# Changing a minibinder against a Burkholderia SMI1/KNR4 family protein

The surface this binder covers on its target, an SMI1/KNR4 family protein from Burkholderia, is a patchwork of loops, strands and short helical stretches, with acidic side chains among glycines, prolines and hydrophobic residues. All structures and binding effects here come from computer prediction, not from bench measurement.

Target sequence: MEVGKFANCASGISVVDFENVEKDLGYTLPVAFRVQYLASNGGNPVNALFKNEDCGEPLEVVGFYPIKYNTSAYETKDSLLLEHYRVMFGRGVIPANLLPFAHDPGGNFFCIDMSDGEVVFYATDALDPDLSAEENHAAVQIVLASSFESFMNQLSGDANFDSSEWPED

Starting binder, 79 residues: MFREFSREEFREIIEELREEFREFRYEFYRQYGGFPDEEDVVRFLVRVLIREFGMDRDDAEYLVEERVRPAFEWYFAAQ

Backbone model:
């Protein structure tokens, strides 16, 4: 899939806007990620279900954080990609190398590991106050895909997901 | 009774509350397009303690504020 289709996107961004985020993070982000955000600045992917061989159940991807022009129709947590990263890292929720770019309906994160380009699921609902930050950071990550492009290629639409009867069981 | 939970009993209560909370967050998001605030979460947890564990309201409110809320600190931080 070359570029995913999104709804409820924020206003479009420029290449300079994207490069400023990379400068502030101190990382170069994957080309597929740049291409996607230049086409759709955040929003809700139309093909929203992630599934691979290792997932027991499909994971629902509900919102990509916009890079700029944060506007929300609801009083949800309105965070720009970089601001959200800074808050989560500052609170010790995530390690420095994970960039949350989207979330599920439960508030768990989909992250790019900026050190190697992998996409991981970060189960914030499994964080344990009895563990150290390092123990938590390691315990709640699940690698989903080797790259952002691979992650996006594994998204599927709701309309045909349940068709039938298959069994998906 | 609830004040005298063994460590193991309390751990089981927390695990049940976490499971219920995951469903609550999903349902809340689907209905409202956002996440519950701290007051919504506290009210929900009190209701679960009353409904599923048979506590009266005062005991449930006390347990939530004194014992349960710290176990949910990460959920609040990740919002």
């Amino acid at each position: 899939m070359e570029v995913g289709k999104f709804a409820n996107c924020a206003s479009g961004i420029s290449v300079v806007d994207f490069e400023n985020v990379e400068k502030d993070l101190g990382y170069t982000l994957p080309v597929a990620f740049r291409v996607q955000y230049l086409a759709s600045n955040g929003g809700n992917p139309v093909n929203a279900l992630f599934k691979n061989e290792d997932c027991g159940e499909p994971l629902e991807v509900v919102g990509f954080y916009p890079i700029k022009y944060n506007t929300s129709a609801y009083e949800t947590k309105d965070s720009l990609l970089l601001e959200h990263y800074r808050v989560m890292f500052g609170r010790g929720v995530i390690p420095a190398n994970l960039l949350p770019f989207a979330h599920d309906p439960g508030g768990n994160f989909f992250c790019i590991d900026m050190s190697d380009g992998e996409v991981v699921f970060y189960a914030t609902d499994a964080l344990d106050p009895d563990l150290s930050a390092e123990e938590n950071h390691a315990a709640v990550q699940i690698v989903l895909a080797s790259s952002f492009e691979s992650f996006m290629n594994q998204l599927s639409g709701d309309a045909n997901f349940d068709s039938s009867e298959w069994p998906e069981d | 009774m609830f004040r005298e939970f063994s460590r193991e009993e309390f751990r089981e209560i927390i695990e049940e509350l976490r499971e219920e909370f995951r469903e609550f967050r999903y349902e809340f998001y689907r209905q409202y397009g956002g996440f519950p605030d701290e007051e919504d979460v506290v009210r929900f947890l009190v209701r679960v303690l009353i409904r599923e564990f048979g506590m009266d309201r005062d005991d449930a409110e006390y347990l939530v504020e004194e014992r349960v809320r710290p176990a949910f600190e990460w959920y609040f931080a990740a919002q």

Binder helix 1 and the loop residue F35 lie against target H103 through G107, with salt bridges from binder R22 to target D125 and binder R30 to target E60. Helix 3 meets target R91 through V93 and parts of T124 through P129. Each mutant is made from, and compared with, the best design so far, the incumbent.

## R22Y + W74Y

Engineered into the starting design, R22Y + W74Y greatly loosens predicted binding. Binder R22 pairs with target D125, while W74 covers target G92, V93 and L127 through P129. The mutant cannot be placed reliably, so its contacts are unknown, and either change could be responsible.

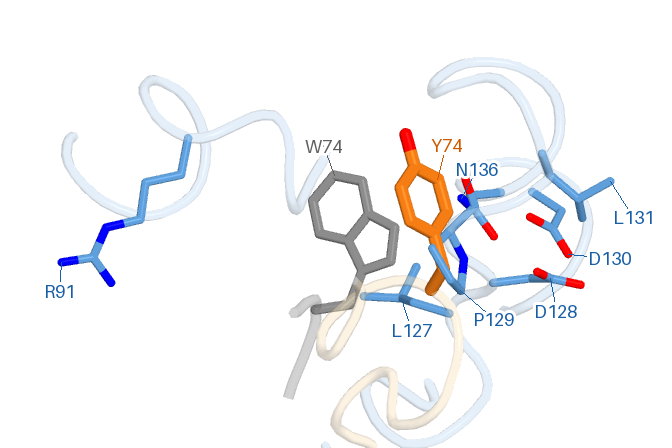
W74Y overlaid on the earlier pose near target L127 through P129, with the old side chain gray, the new orange and target residues blue. Only one of the repeated predictions is pictured each time, with dashes for its possible hydrogen bonds; a bond that most other predictions lack is treated as absent in the text.

## W74Y + A77W

Computed for W74Y + A77W: weaker binding, with an uncertain pose. Besides shrinking the ring at 74, this enlarges binder A77, whose backbone hydrogen-bonds to target R91. Crowding there is possible but unproven.

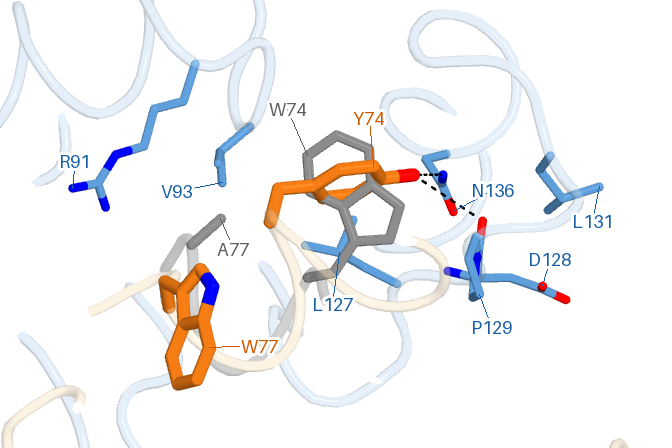
W74Y + A77W beside target R91, V93 and L127.

## R25Y + Y32V

R25Y + Y32V: a much worse binder in prediction, with no dependable pose. Binder R25 hydrogen-bonds to the backbone of target G106, whereas Y32 has no steady contact. That makes losing the arginine the likelier cause, though Y32 might support the fold.

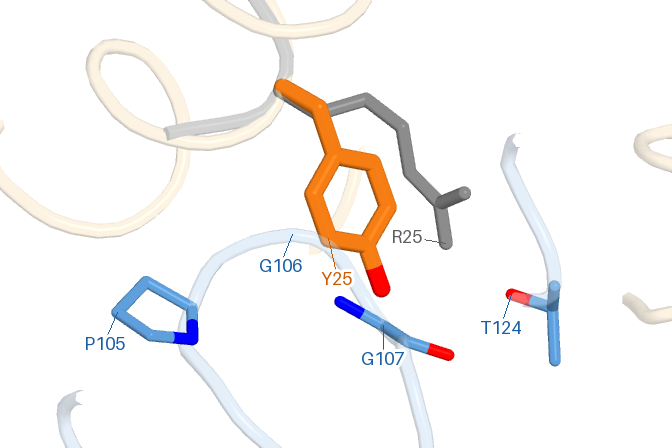
R25Y overlaid on the earlier pose near target P105 through G107.

## A71I

The sequence containing A71I is predicted to bind more loosely. Binder A71 only grazes target P129, and the mutant's placement is unresolved. A branched side chain may need more room than this helix 3 position offers.

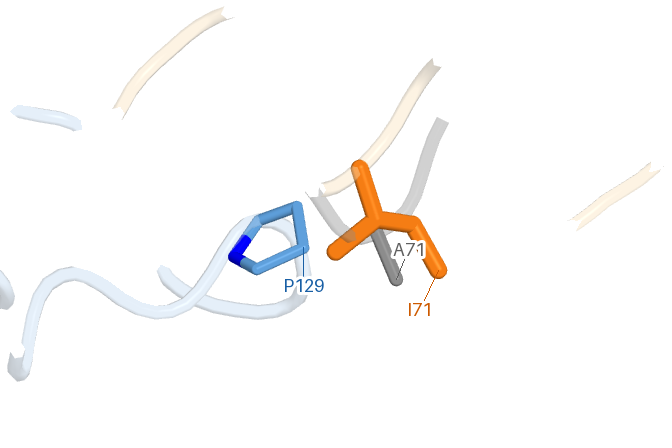
A71I beside target P129.

## E27W + Y75L

Engineered into the incumbent, E27W + Y75L tightens predicted binding, and both changes carry forward. Neither original residue holds a steady contact, nor does W27. L75, however, packs against target D125, and binder R18 gains a hydrogen bond to that residue's backbone. Leucine may fit more snugly than tyrosine, but its effect is not isolated.

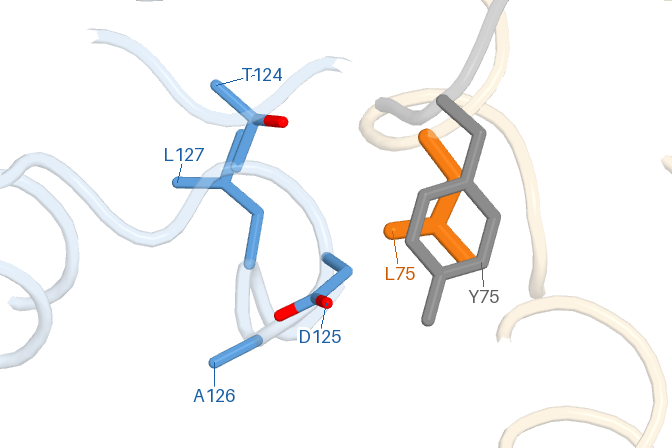
Y75L beside target T124 through L127.

## R22A + R30I

Computed for R22A + R30I: far weaker binding, and no trustworthy pose. Neither replacement can form the arginines' salt bridges to target D125 and E60. Removing positive charge opposite an acidic surface plausibly contributes.

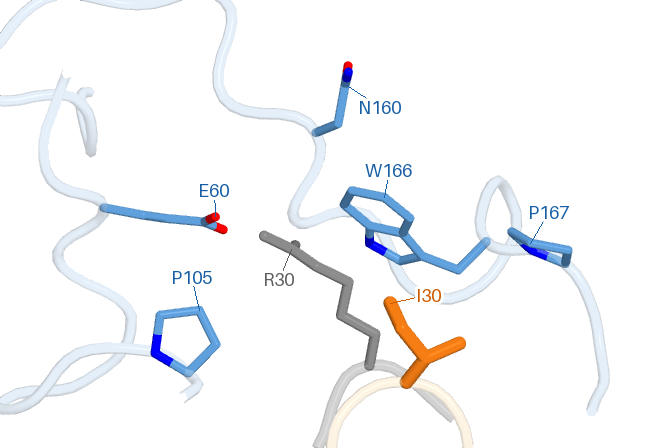
R30I overlaid on the earlier pose near target E60 and P105.

## Q79L

Q79L: a better predicted binder, and the new incumbent. The terminal glutamine only brushes target M88 and R91; the leucine's backbone hydrogen-bonds to R91. Binder A77 gains packing on R91 and R25 on target G107, while W74 leaves target P129. Since the new bond uses backbone, leucine probably helps indirectly, by settling the chain end.

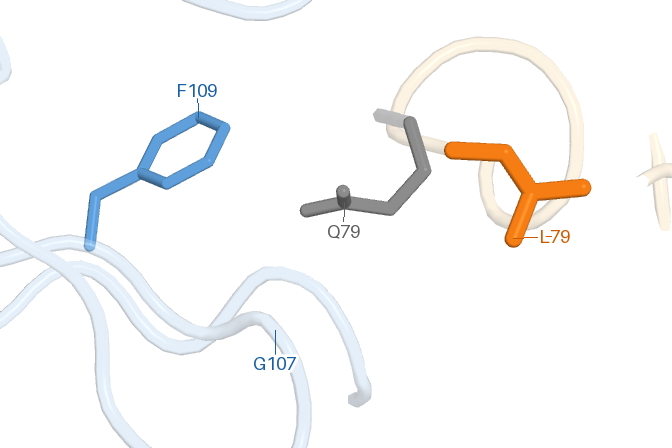
Q79L with target G107 and F109.

## Y29E

The sequence containing Y29E is expected to bind far more loosely. Binder Y29 packs against target V62, H103 and P105; glutamate keeps only V62. The pose shifts, and binder F35 loses target G106 and G107. This single change suggests that a broad ring suits the patch better than a negative charge.

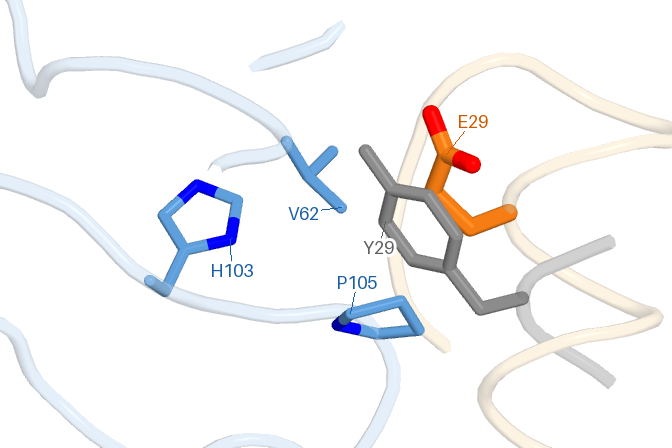
Y29E beside target V62, H103 and P105.

## Y26K + F35H

Engineered into the incumbent, Y26K + F35H roughly preserves predicted binding and is not retained. Lysine packs on target P105 as tyrosine does. H35 keeps P105 and hydrogen-bonds to target H103, but gives up phenylalanine's packing on H103, G106 and G107. These gains and losses may cancel.

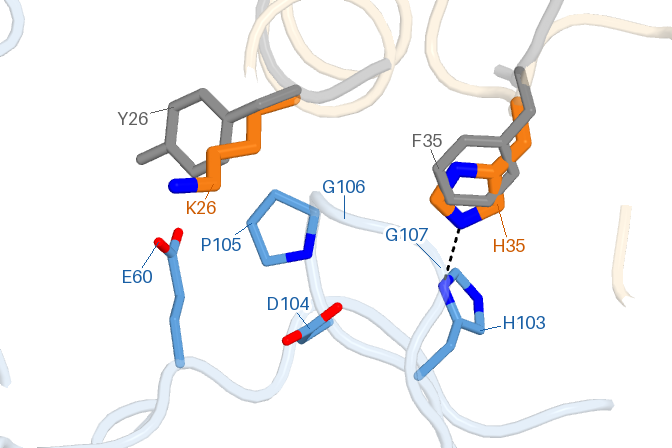
Y26K + F35H near target H103 through G107.

## R25E + A77P

Computed for R25E + A77P: much weaker binding, without a reliable placement. Glutamate cannot donate arginine's hydrogen bond to the backbone of target G106, and proline may distort helix 3 where it holds target R91. Either could suffice.

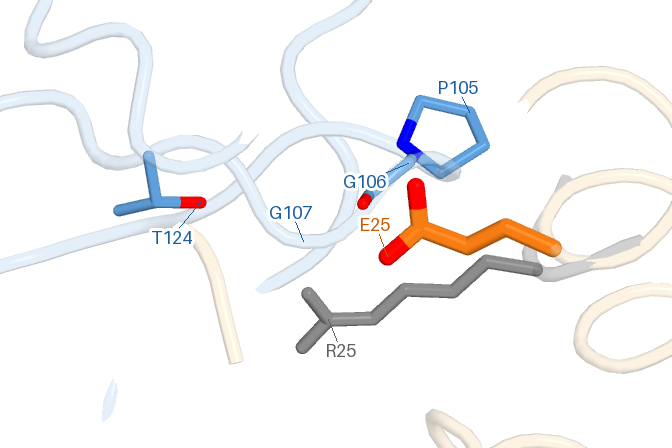
R25E overlaid on the earlier pose near target P105 through G107.

## R30W + A78V

R30W + A78V: a worse binder by prediction. W30 trades the salt bridge with target E60 for packing on target V62, P105 and F161. Like alanine, V78 touches target V93 and T124. New contacts appear elsewhere, but binder L75 loses target D125 and R18 its bond to target L127. The added bulk apparently does not repay the losses.

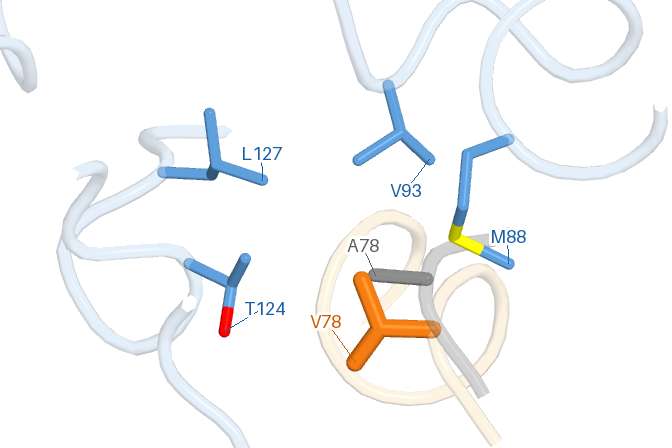
A78V among target M88, V93, T124 and L127.

## L75K + A77L

The sequence containing L75K + A77L binds far more loosely in the model. K75 swaps packing on target D125 for a hydrogen bond to its backbone, and L77 keeps alanine's contacts with target R91. Meanwhile binder R22 loses D125 and R18 its bond to target L127, suggesting that changes in helix 3 can disturb helix 1's hold.

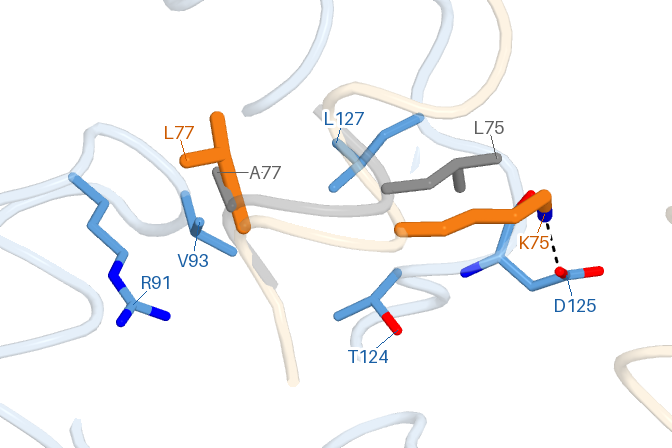
L75K + A77L near target R91, D125 and L127.

## Y29M + A71S

Engineered into the incumbent, Y29M + A71S loosens predicted binding. M29 keeps target P105 but loses V62 and H103, and binder F35 loses target G106. Serine, like alanine, merely skims target P129. The missing ring is the likelier cause, consistent with Y29E.

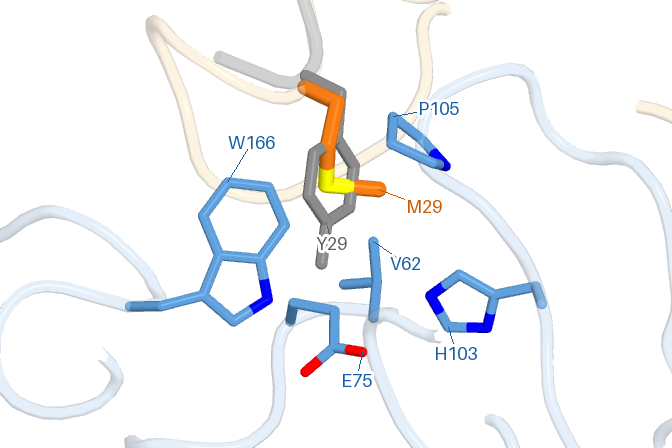
Y29M near target V62, H103 and P105.

## R22M + A77Y

Computed for R22M + A77Y: much weaker binding, with the pose in doubt. Methionine cannot donate arginine's hydrogen bond to the backbone of target D125, and tyrosine brings bulk beside target R91. Their effects cannot be separated.

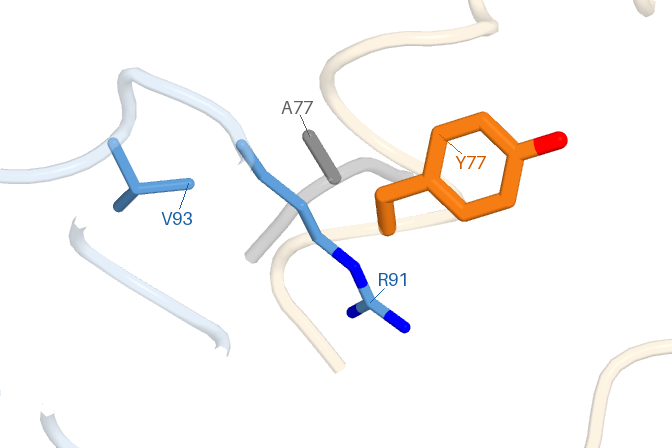
A77Y beside target R91 and V93.

## Y26K + W74P

Y26K + W74P: a better binder in the model, and both changes carry forward. Position 26 still packs on target P105. W74 touches target G92, L127 and A133, whereas P74 lies against L127, D128 and P129. Proline often strains helices, but here its compact ring may fit the target loop. Neither change is tested alone, so credit remains shared.

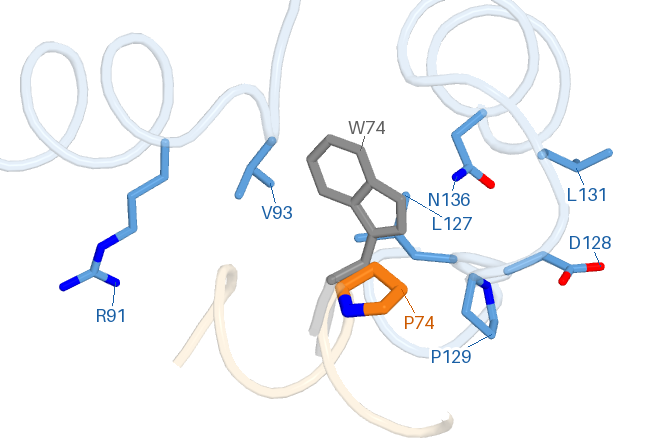
W74P beside target L127, D128 and P129.

## R22N

The sequence containing R22N is predicted to bind more loosely. Asparagine keeps arginine's packing on target D125 and adds a hydrogen bond to its backbone, while binder P74 loses target D128. The contacts hardly explain the outcome; arginine's charge may matter even without a steady salt bridge.

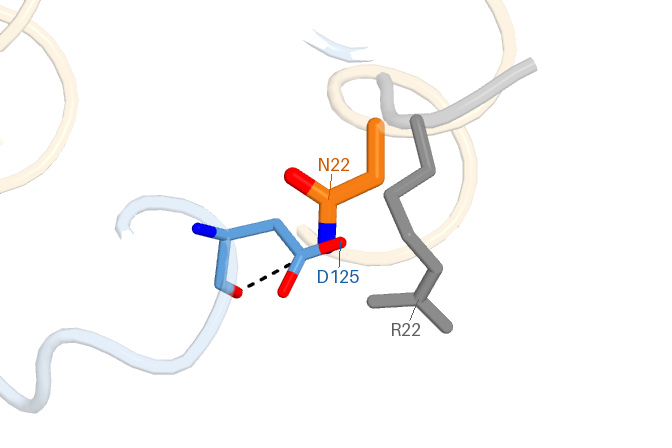
R22N beside target D125.

## R25Y + R30Y

Engineered into the incumbent, R25Y + R30Y greatly loosens predicted binding. Y25 hydrogen-bonds to target H103 instead of the G106 backbone, and Y30 abandons target E60 and P105 for F161. The pose shifts, pulling binder R18 and R22 off target D125. The arginines may hold helix 1 in register.

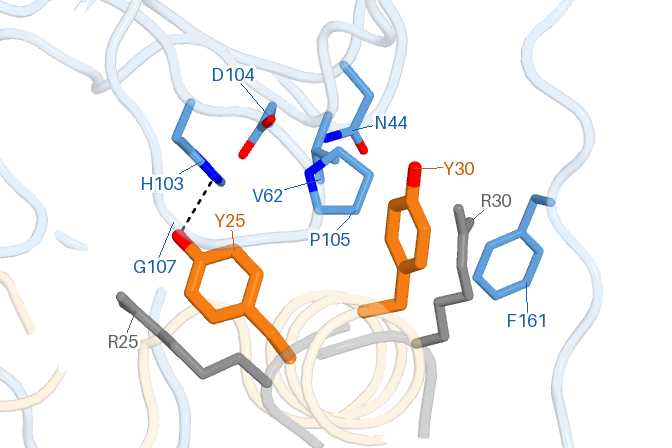
R25Y + R30Y near target H103, P105, G107 and F161.

## The resulting design

The best design carries Y26K + E27W + W74P + Y75L + Q79L. Its predicted binding far exceeds that of the start, and its interface is modelled with confidence.

Final sequence: MFREFSREEFREIIEELREEFREFRKWFYRQYGGFPDEEDVVRFLVRVLIREFGMDRDDAEYLVEERVRPAFEPLFAAL

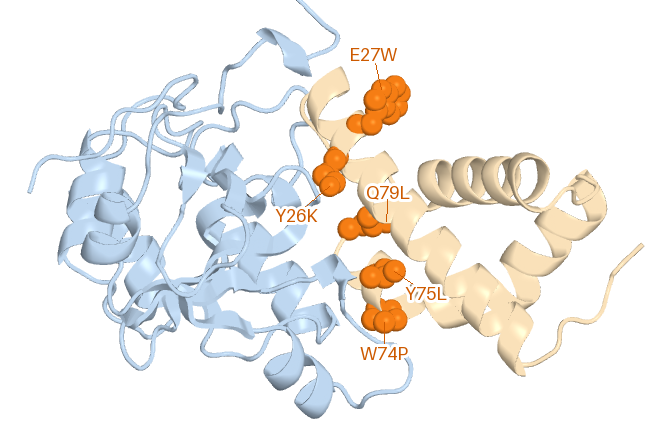
The final complex, target pale blue and binder pale orange, with changed side chains as orange spheres.

## What this target wants

On helix 1, the predictions favor arginines: R18 for the backbone of target D125 and L127, R22 beside D125, R25 for the G106 backbone and R30 for E60. Every mutant replacing R22, R25 or R30 fares worse, though only R22 is changed alone. They also favor a ring at binder 29, across target V62, H103 and P105. Position 26 accepts lysine, and F35 covers the neighboring glycines, with histidine tolerated in one pairing.

Around helix 3, they favor compact or aliphatic residues: P74 against target L127 through P129, L75 against D125, A78 against V93 and T124, and A77 and L79 offering backbone to R91.

They argue against glutamate at 29 and isoleucine at 71 and, on paired evidence only, against tyrosine at 74, lysine at 75, or anything larger than alanine at 77 or 78.